# Reading a Nanobody Interface with a Bacterial Ester Cyclase

The target was a bacterial ester cyclase.

Target sequence: MDNKMIVQRLVDEVINGRQLDVLDELCTPALAPKLRLAFMQFLEAFGDWRQTVVELVAEADTVVARFRCEGTQTGDWLGLPATGRRMRIDEVYFFRIENGRIVRLWGLEDTWTRRRQLAGEDARLGELGSLS

Starting nanobody, numbered sequentially along the chain: QVQLVESGGGLVQAGGSLRLSCAASGFTSPILLMAWYRQAPGKEREWVAAINLVFGTTKYADSVKGRFTISRDNAKNTVYLQMNSLKPEDTAVYYCYVFSNREYWGQGTQVTVSA

Structure prediction before any mutation:
Amino acid sequence: MDNKMIVQRLVDEVINGRQLDVLDELCTPALAPKLRLAFMQFLEAFGDWRQTVVELVAEADTVVARFRCEGTQTGDWLGLPATGRRMRIDEVYFFRIENGRIVRLWGLEDTWTRRRQLAGEDARLGELGSLS
Amino acid sequence: QVQLVESGGGLVQAGGSLRLSCAASGFTSPILLMAWYRQAPGKEREWVAAINLVFGTTKYADSVKGRFTISRDNAKNTVYLQMNSLKPEDTAVYYCYVFSNREYWGQGTQVTVSA
């Protein structure tokens, strides 16, 4: 299974499918419980969370993914009480994969746009943000 | 085919109660979230309550905490909103929201609370 498919399965099965036990197949034993906790927290806060792989690039042991993420804040998250407001942003993550398992990841999220959207501001960067 | 059928709206005096129902049918993917929103004339649609079916948690907007209760009948795929101690400010069209493979919205049911 190539490294891109590991990241695609993370999105389709774990995040969108809510199958958190699949992390044990896709991640090292050191990483899996950390990601499980993180995913449980945000999936509880955004009960309708959906994540789409927009772009996926792989070279050697690294996969870089751009995700389109959307959901409605129907739970408490990061000290912010549930607002019922919708967010839609892009995120970019770098995955390092060794022996068919994710060993670490690092990413940048459009946290400013997300914060503005959840505060009720009209911040539609994802709809306006493609420049070509 | 997916259907959401809302019922239970109507006219009630302030301090009264209503129970809204939303019967969900035709889903082939698991339902992940059920929620209620409302929209008063001239205002934006606002969230009222939600039940996260994956984690079993319920949450409420501050304006309705302690007065409204969301619940589900698992056997019937029906979500309820018990609305107690109703105020004129609760007057709105109430919409059922269900998320599974994508979002689905009901057609809305009118709730009118007279002073």

All structures and binding outcomes that follow came from computer prediction, and none was measured.

## 1. F55L

Let's begin in the nanobody's CDR2 with F55L. In the starting sequence, our first working design, F55 lay against M40, L43 and E44 on a target helix.

Computed binding went down. The variant had no reliable docked position, so we couldn't read its new contacts. Leucine is hydrophobic too, but it is smaller and lacks a flat ring, and it probably covered this patch less fully.

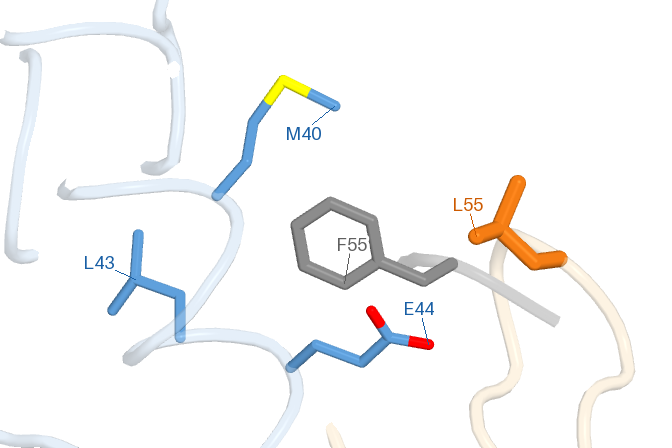
F55L overlaid on the earlier pose beside target M40, L43 and E44, with the old side chain gray, the new one orange and target residues blue. Each close-up shows one of several predicted models, with close polar atoms joined by dashes; the text counts only contacts that most of the models share.

## 2. N52Y + F55L

This variant paired the same leucine with a second CDR2 replacement, N52Y. The binder's N52 had made a hydrogen bond to the backbone of target L43, while F55 covered the neighboring helix surface.

Predicted affinity fell sharply, again without a trustworthy pose. Since the drop exceeded that of F55L alone, tyrosine seemed to add a cost. A bulky ring would struggle to reproduce the bond that a short amide made so close to the target's main chain.

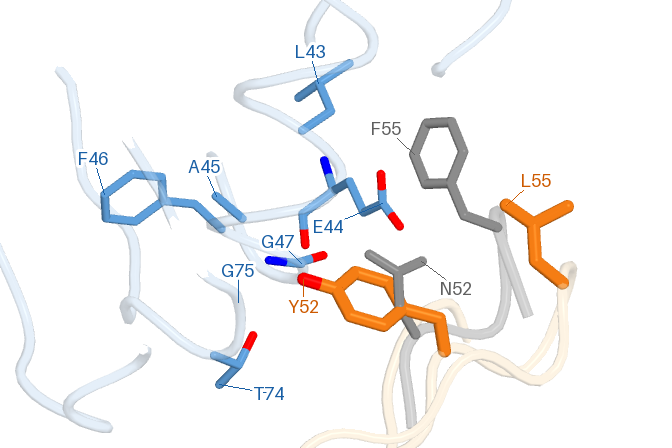
N52Y + F55L overlaid on the earlier pose, with target L43 through G47, T74 and G75.

## 3. L33H + M34S

Now over to CDR1, for L33H + M34S. The binder's L33 rested on the target loop residues G47, D48 and T74, whereas M34 had no consistent contact with the target.

The calculation strongly favored this pair, and it became the working design. H33 touched the same residues as the leucine had, S34 stayed out of the interface, and the binder's F99 lost its contact with target R50. Those contacts hardly explained so large a gain. Histidine may have suited the rather polar surface better, or serine may have changed how the loop sat, but neither replacement was tested alone.

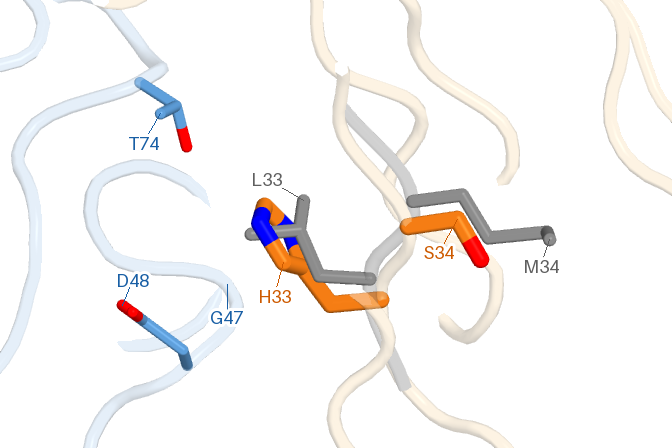
L33H + M34S, shown with target G47, D48 and T74.

## 4. N101D

Next came N101D, in CDR3. The original asparagine sat at the edge of the interface, only grazing R50 on a target strand.

This variant ranked better, so the aspartate was carried forward. Its contact with R50 remained just as marginal. A negative charge in the neighborhood of an arginine could have helped at a distance, although no salt bridge appeared to support that idea.

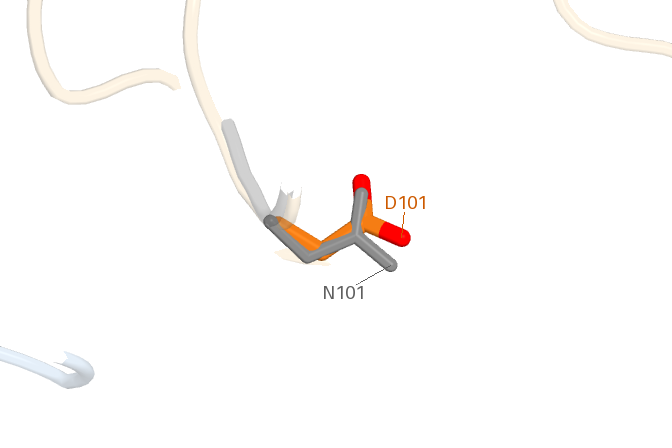
N101D, with no target residue near enough to be drawn.

## 5. N52D + K59R

Back in CDR2, we had N52D + K59R. In the working design, N52 hydrogen-bonded to the backbone of target L43 and E44. The binder's K59 lay along target T74 and G75 and formed a salt bridge with D76.

The pair was predicted to be damaging. D52 merely brushed target L43 and G47, and R59 kept the contacts with T74 and G75 but not the salt bridge. The binder's T57 also lost a hydrogen bond to target E44. Aspartate cannot normally donate a hydrogen bond as asparagine does, and it may have been repelled by E44, but either replacement could have contributed.

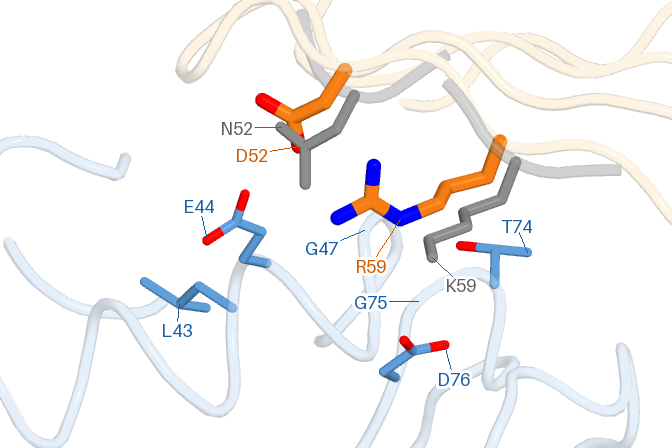
N52D + K59R, shown with target L43, E44, G47, T74, G75 and D76.

## 6. L32P

What about L32P? This CDR1 leucine leaned against R18, in a target loop.

Computed binding dropped steeply. Yet P32 still touched R18, so the contacts alone did not account for the result. Proline restricts the backbone and removes its amide hydrogen, and it may have strained the loop that also presented H33.

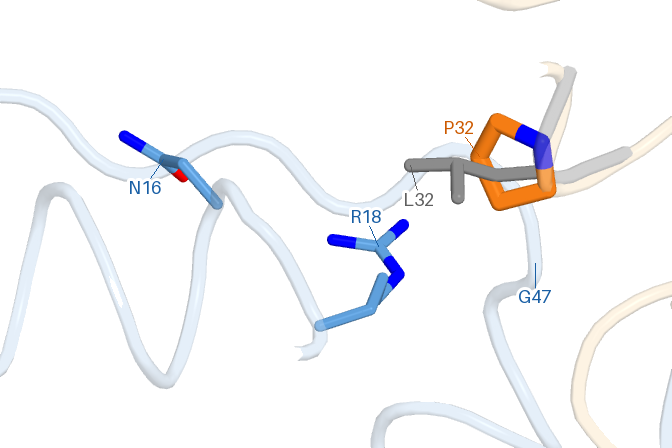
L32P, shown with target N16, R18 and G47.

## 7. Y97R

With Y97R we returned to CDR3. The binder's tyrosine both pressed against target D48 and hydrogen-bonded to it.

Predicted affinity fell. Notice that R97 did form a salt bridge with D48 and stayed in close contact with it. Meanwhile, the binder's H33 gained a hydrogen bond to target T74 but lost touch with D48. Perhaps the new charge pair did not repay the cost of shielding a flexible, charged side chain from water, especially with the target's own R86 nearby.

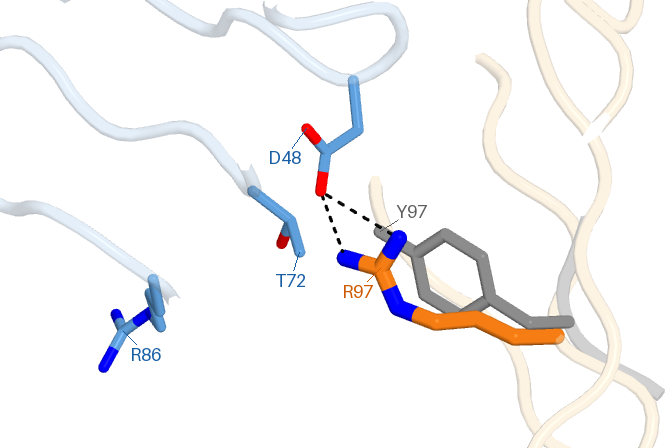
Y97R, shown with target D48, T72 and R86.

## 8. Y97N + D101R

Staying in that loop, consider Y97N + D101R. Y97 supplied its ring and hydrogen bond to target D48, and D101 lay just within reach of target R50.

The variant ranked much worse, and the model could not place it with confidence. Asparagine may have been too short to do the tyrosine's job, while arginine put a positive charge in the vicinity of R50. Both explanations were plausible, and this pairing could not separate them.

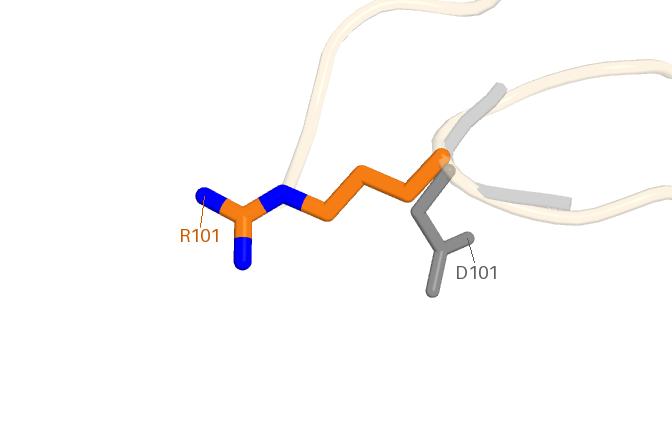
D101R overlaid on the earlier pose, with no target residue close enough to show.

## 9. K59S

Here the replacement was K59S, on its own. Recall that this CDR2 lysine ran along target T74 and G75 and made a salt bridge with D76.

Computed binding went up, and S59 joined the working design. The serine hydrogen-bonded to the backbone of T74. The salt bridge was gone, as was the bond from the binder's T57 to target E44. An exposed salt bridge is often worth little, and a short side chain that met the backbone directly may have been the better bargain.

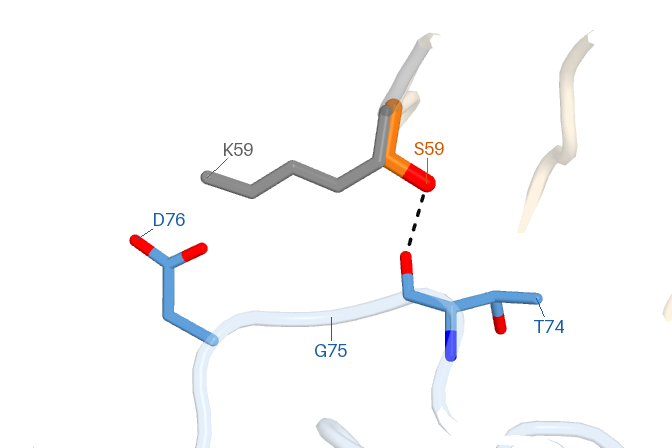
K59S, shown with target T74, G75 and D76.

## 10. L32R + Y97F

L32R + Y97F involved both CDR1 and CDR3. The binder's L32 had rested on target R18, and Y97 had engaged target D48 through its ring and hydroxyl.

The calculation heavily disfavored the combination and gave no dependable pose. Arginine would have set one positive charge against another at R18, and phenylalanine lacked the hydroxyl needed to bond with D48. We couldn't tell how the penalty was divided.

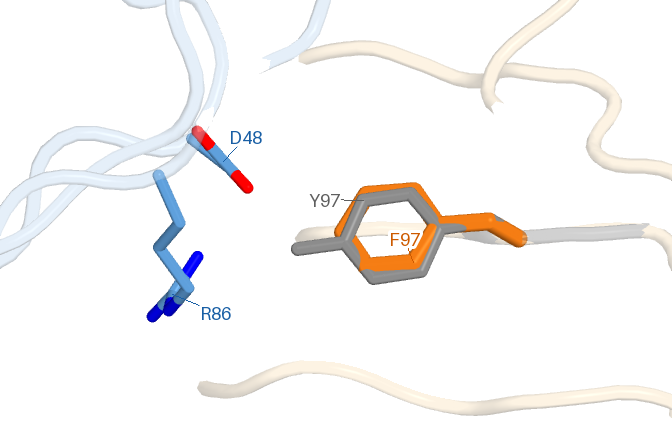
Y97F overlaid on the earlier pose, with target D48 and R86.

## 11. F55N

F55N took us back to the CDR2 phenylalanine that covered target M40, L43 and E44.

Predicted affinity plunged, and the binder's placement became uncertain. A small polar amide would offer little to methionine and leucine. Taken with F55L, this suggested that the helix called for a broad hydrophobic face.

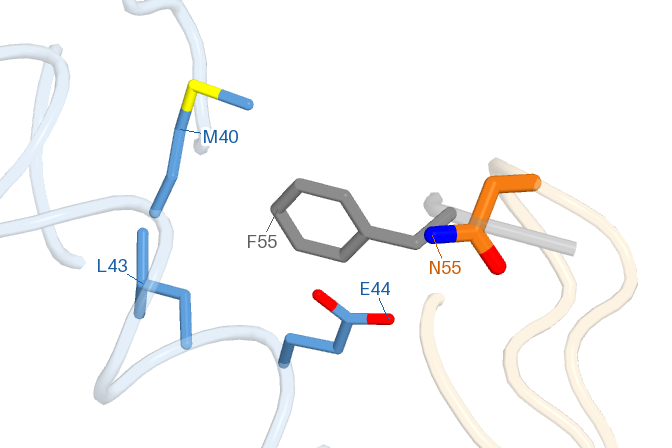
F55N overlaid on the earlier pose, with target M40, L43 and E44.

## 12. H33F + S59K

The next variant, H33F + S59K, put a phenyl ring in CDR1 and restored the CDR2 lysine. H33 had contacted target G47, D48 and T74, and S59 had bonded to the T74 backbone.

It ranked worse than the working design. F33 kept the histidine's partners, while K59 touched T74 without the backbone bond. The binder's T57 gained contact and a hydrogen bond with target E44, but N52 lost its bond to that residue's backbone. Since serine had already outranked lysine at 59, the reversal might have explained the decline without any help from F33.

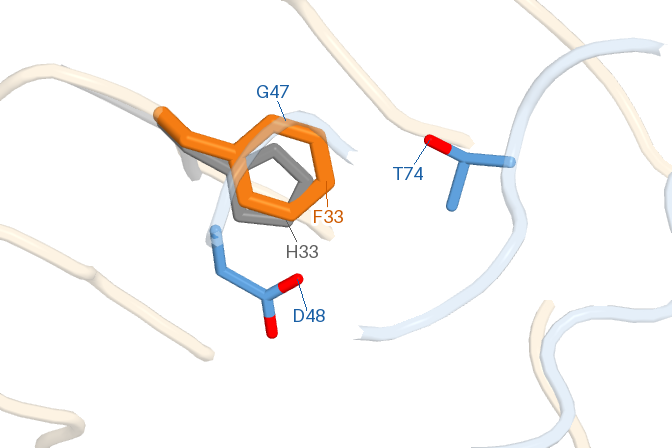
H33F, shown with target G47, D48 and T74.

## 13. S59N

Then came S59N, which exchanged the binder's hydroxyl for an amide where it had bonded to the backbone of target T74.

This replacement was predicted to be tolerated, with essentially no change, and the working design kept its serine. N59 preserved the backbone bond and also nestled against T74 and G75. That bond seemed to matter more than the added surface contact.

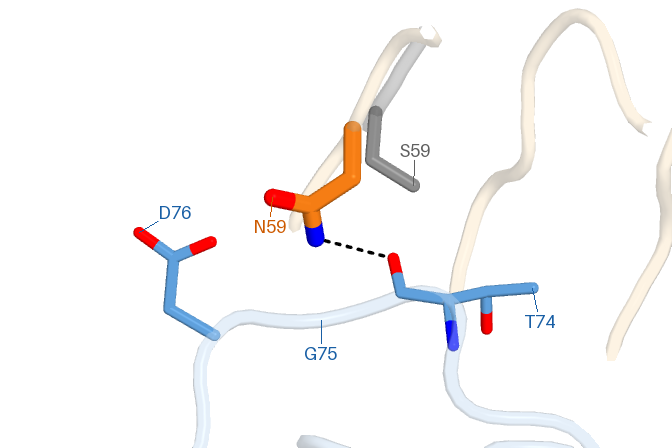
S59N, shown with target T74, G75 and D76.

## 14. N52F + S59N

Now take that asparagine together with N52F. The binder's N52 had bonded to the backbone of target L43 and E44, and S59 to that of T74.

Computed binding went down by a wide margin. F52 lay on target M40, L43 and E44 without the backbone bonds, and N59 touched T74 and G75 without its own. Elsewhere in the binder, V54 traded target R18 for M40, T57 gained contact and a hydrogen bond with E44, and H33 and F55 lost D48 and L43, respectively. Because S59N alone had been neutral, the likely cause was the ring at 52 pushing the interface out of register.

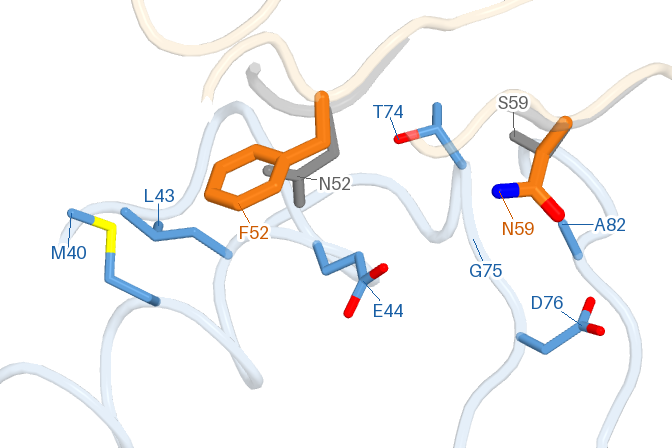
N52F + S59N with the old binder overlaid on the new pose, beside target M40, L43, E44, T74, G75, D76 and A82.

## 15. S59D + F99M

In S59D + F99M, the binder's CDR2 serine had been bonded to the target T74 backbone, and its CDR3 phenylalanine had rested on target D48.

The pair was predicted to be highly damaging, and no convincing pose emerged. Aspartate would have removed a hydrogen-bond donor and brought negative charge near target D76, while methionine would have swapped a rigid ring for a flexible chain. Either could have been responsible.

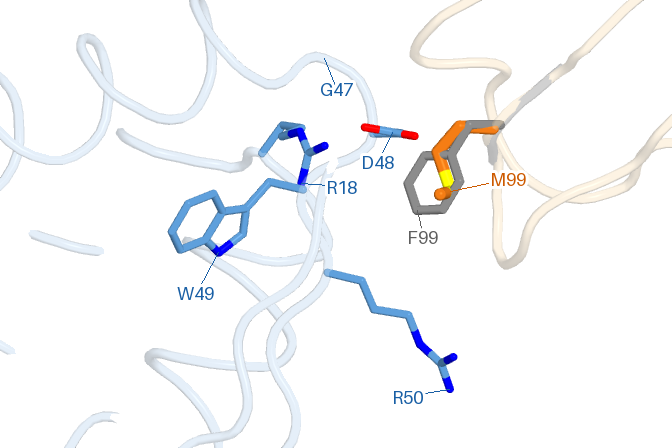
F99M overlaid on the earlier pose, with target R18, G47, D48, W49 and R50.

## What this target wanted

The best design overall was variant 9, carrying L33H + M34S + N101D + K59S. It ranked far above the start, and its interface was predicted with confidence.

Final sequence: QVQLVESGGGLVQAGGSLRLSCAASGFTSPILHSAWYRQAPGKEREWVAAINLVFGTTSYADSVKGRFTISRDNAKNTVYLQMNSLKPEDTAVYYCYVFSDREYWGQGTQVTVSA

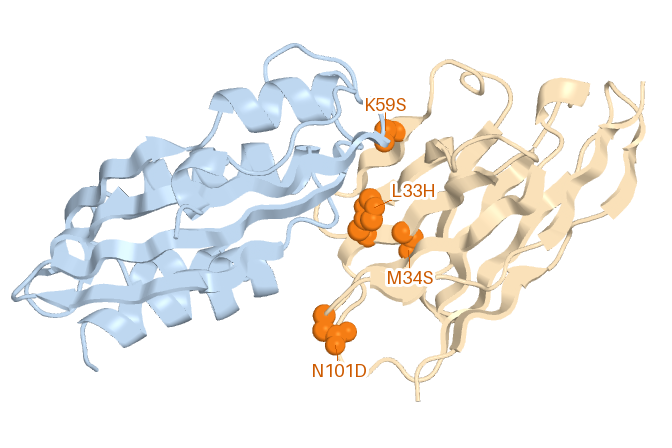
The final complex, with the target pale blue, the binder pale orange and the side chains that differ from the start as orange spheres.

So what should we take away? Along the target helix, the predictions favored a large aromatic at binder position 55 and a small, neutral amide at 52 to reach the L43 and E44 backbone. Around target D48, they favored keeping Y97, with its ring and hydroxyl, and F99, although the latter was never replaced alone. The binder's H33 spanned G47, D48 and T74, and shared its credit with S34.

At binder position 59, the calculation preferred a short, neutral polar residue, serine or asparagine, bonded to the target T74 backbone. It also preferred leucine at 32, against target R18, and aspartate at the peripheral position 101. The binder's W47 (on target T74 and A82 through G84), A50 (on T74) and V54 (on R18) completed the interface but were never varied.

The predictions argued against shrinking F55, putting a ring at 52 or putting proline at 32. Less certainly, they discouraged acids at 52 and 59 and arginine at 32 and 101. Salt bridges were a poor guide here: computed binding fell when R97 made one, and rose when S59 gave one up for a hydrogen bond to the backbone.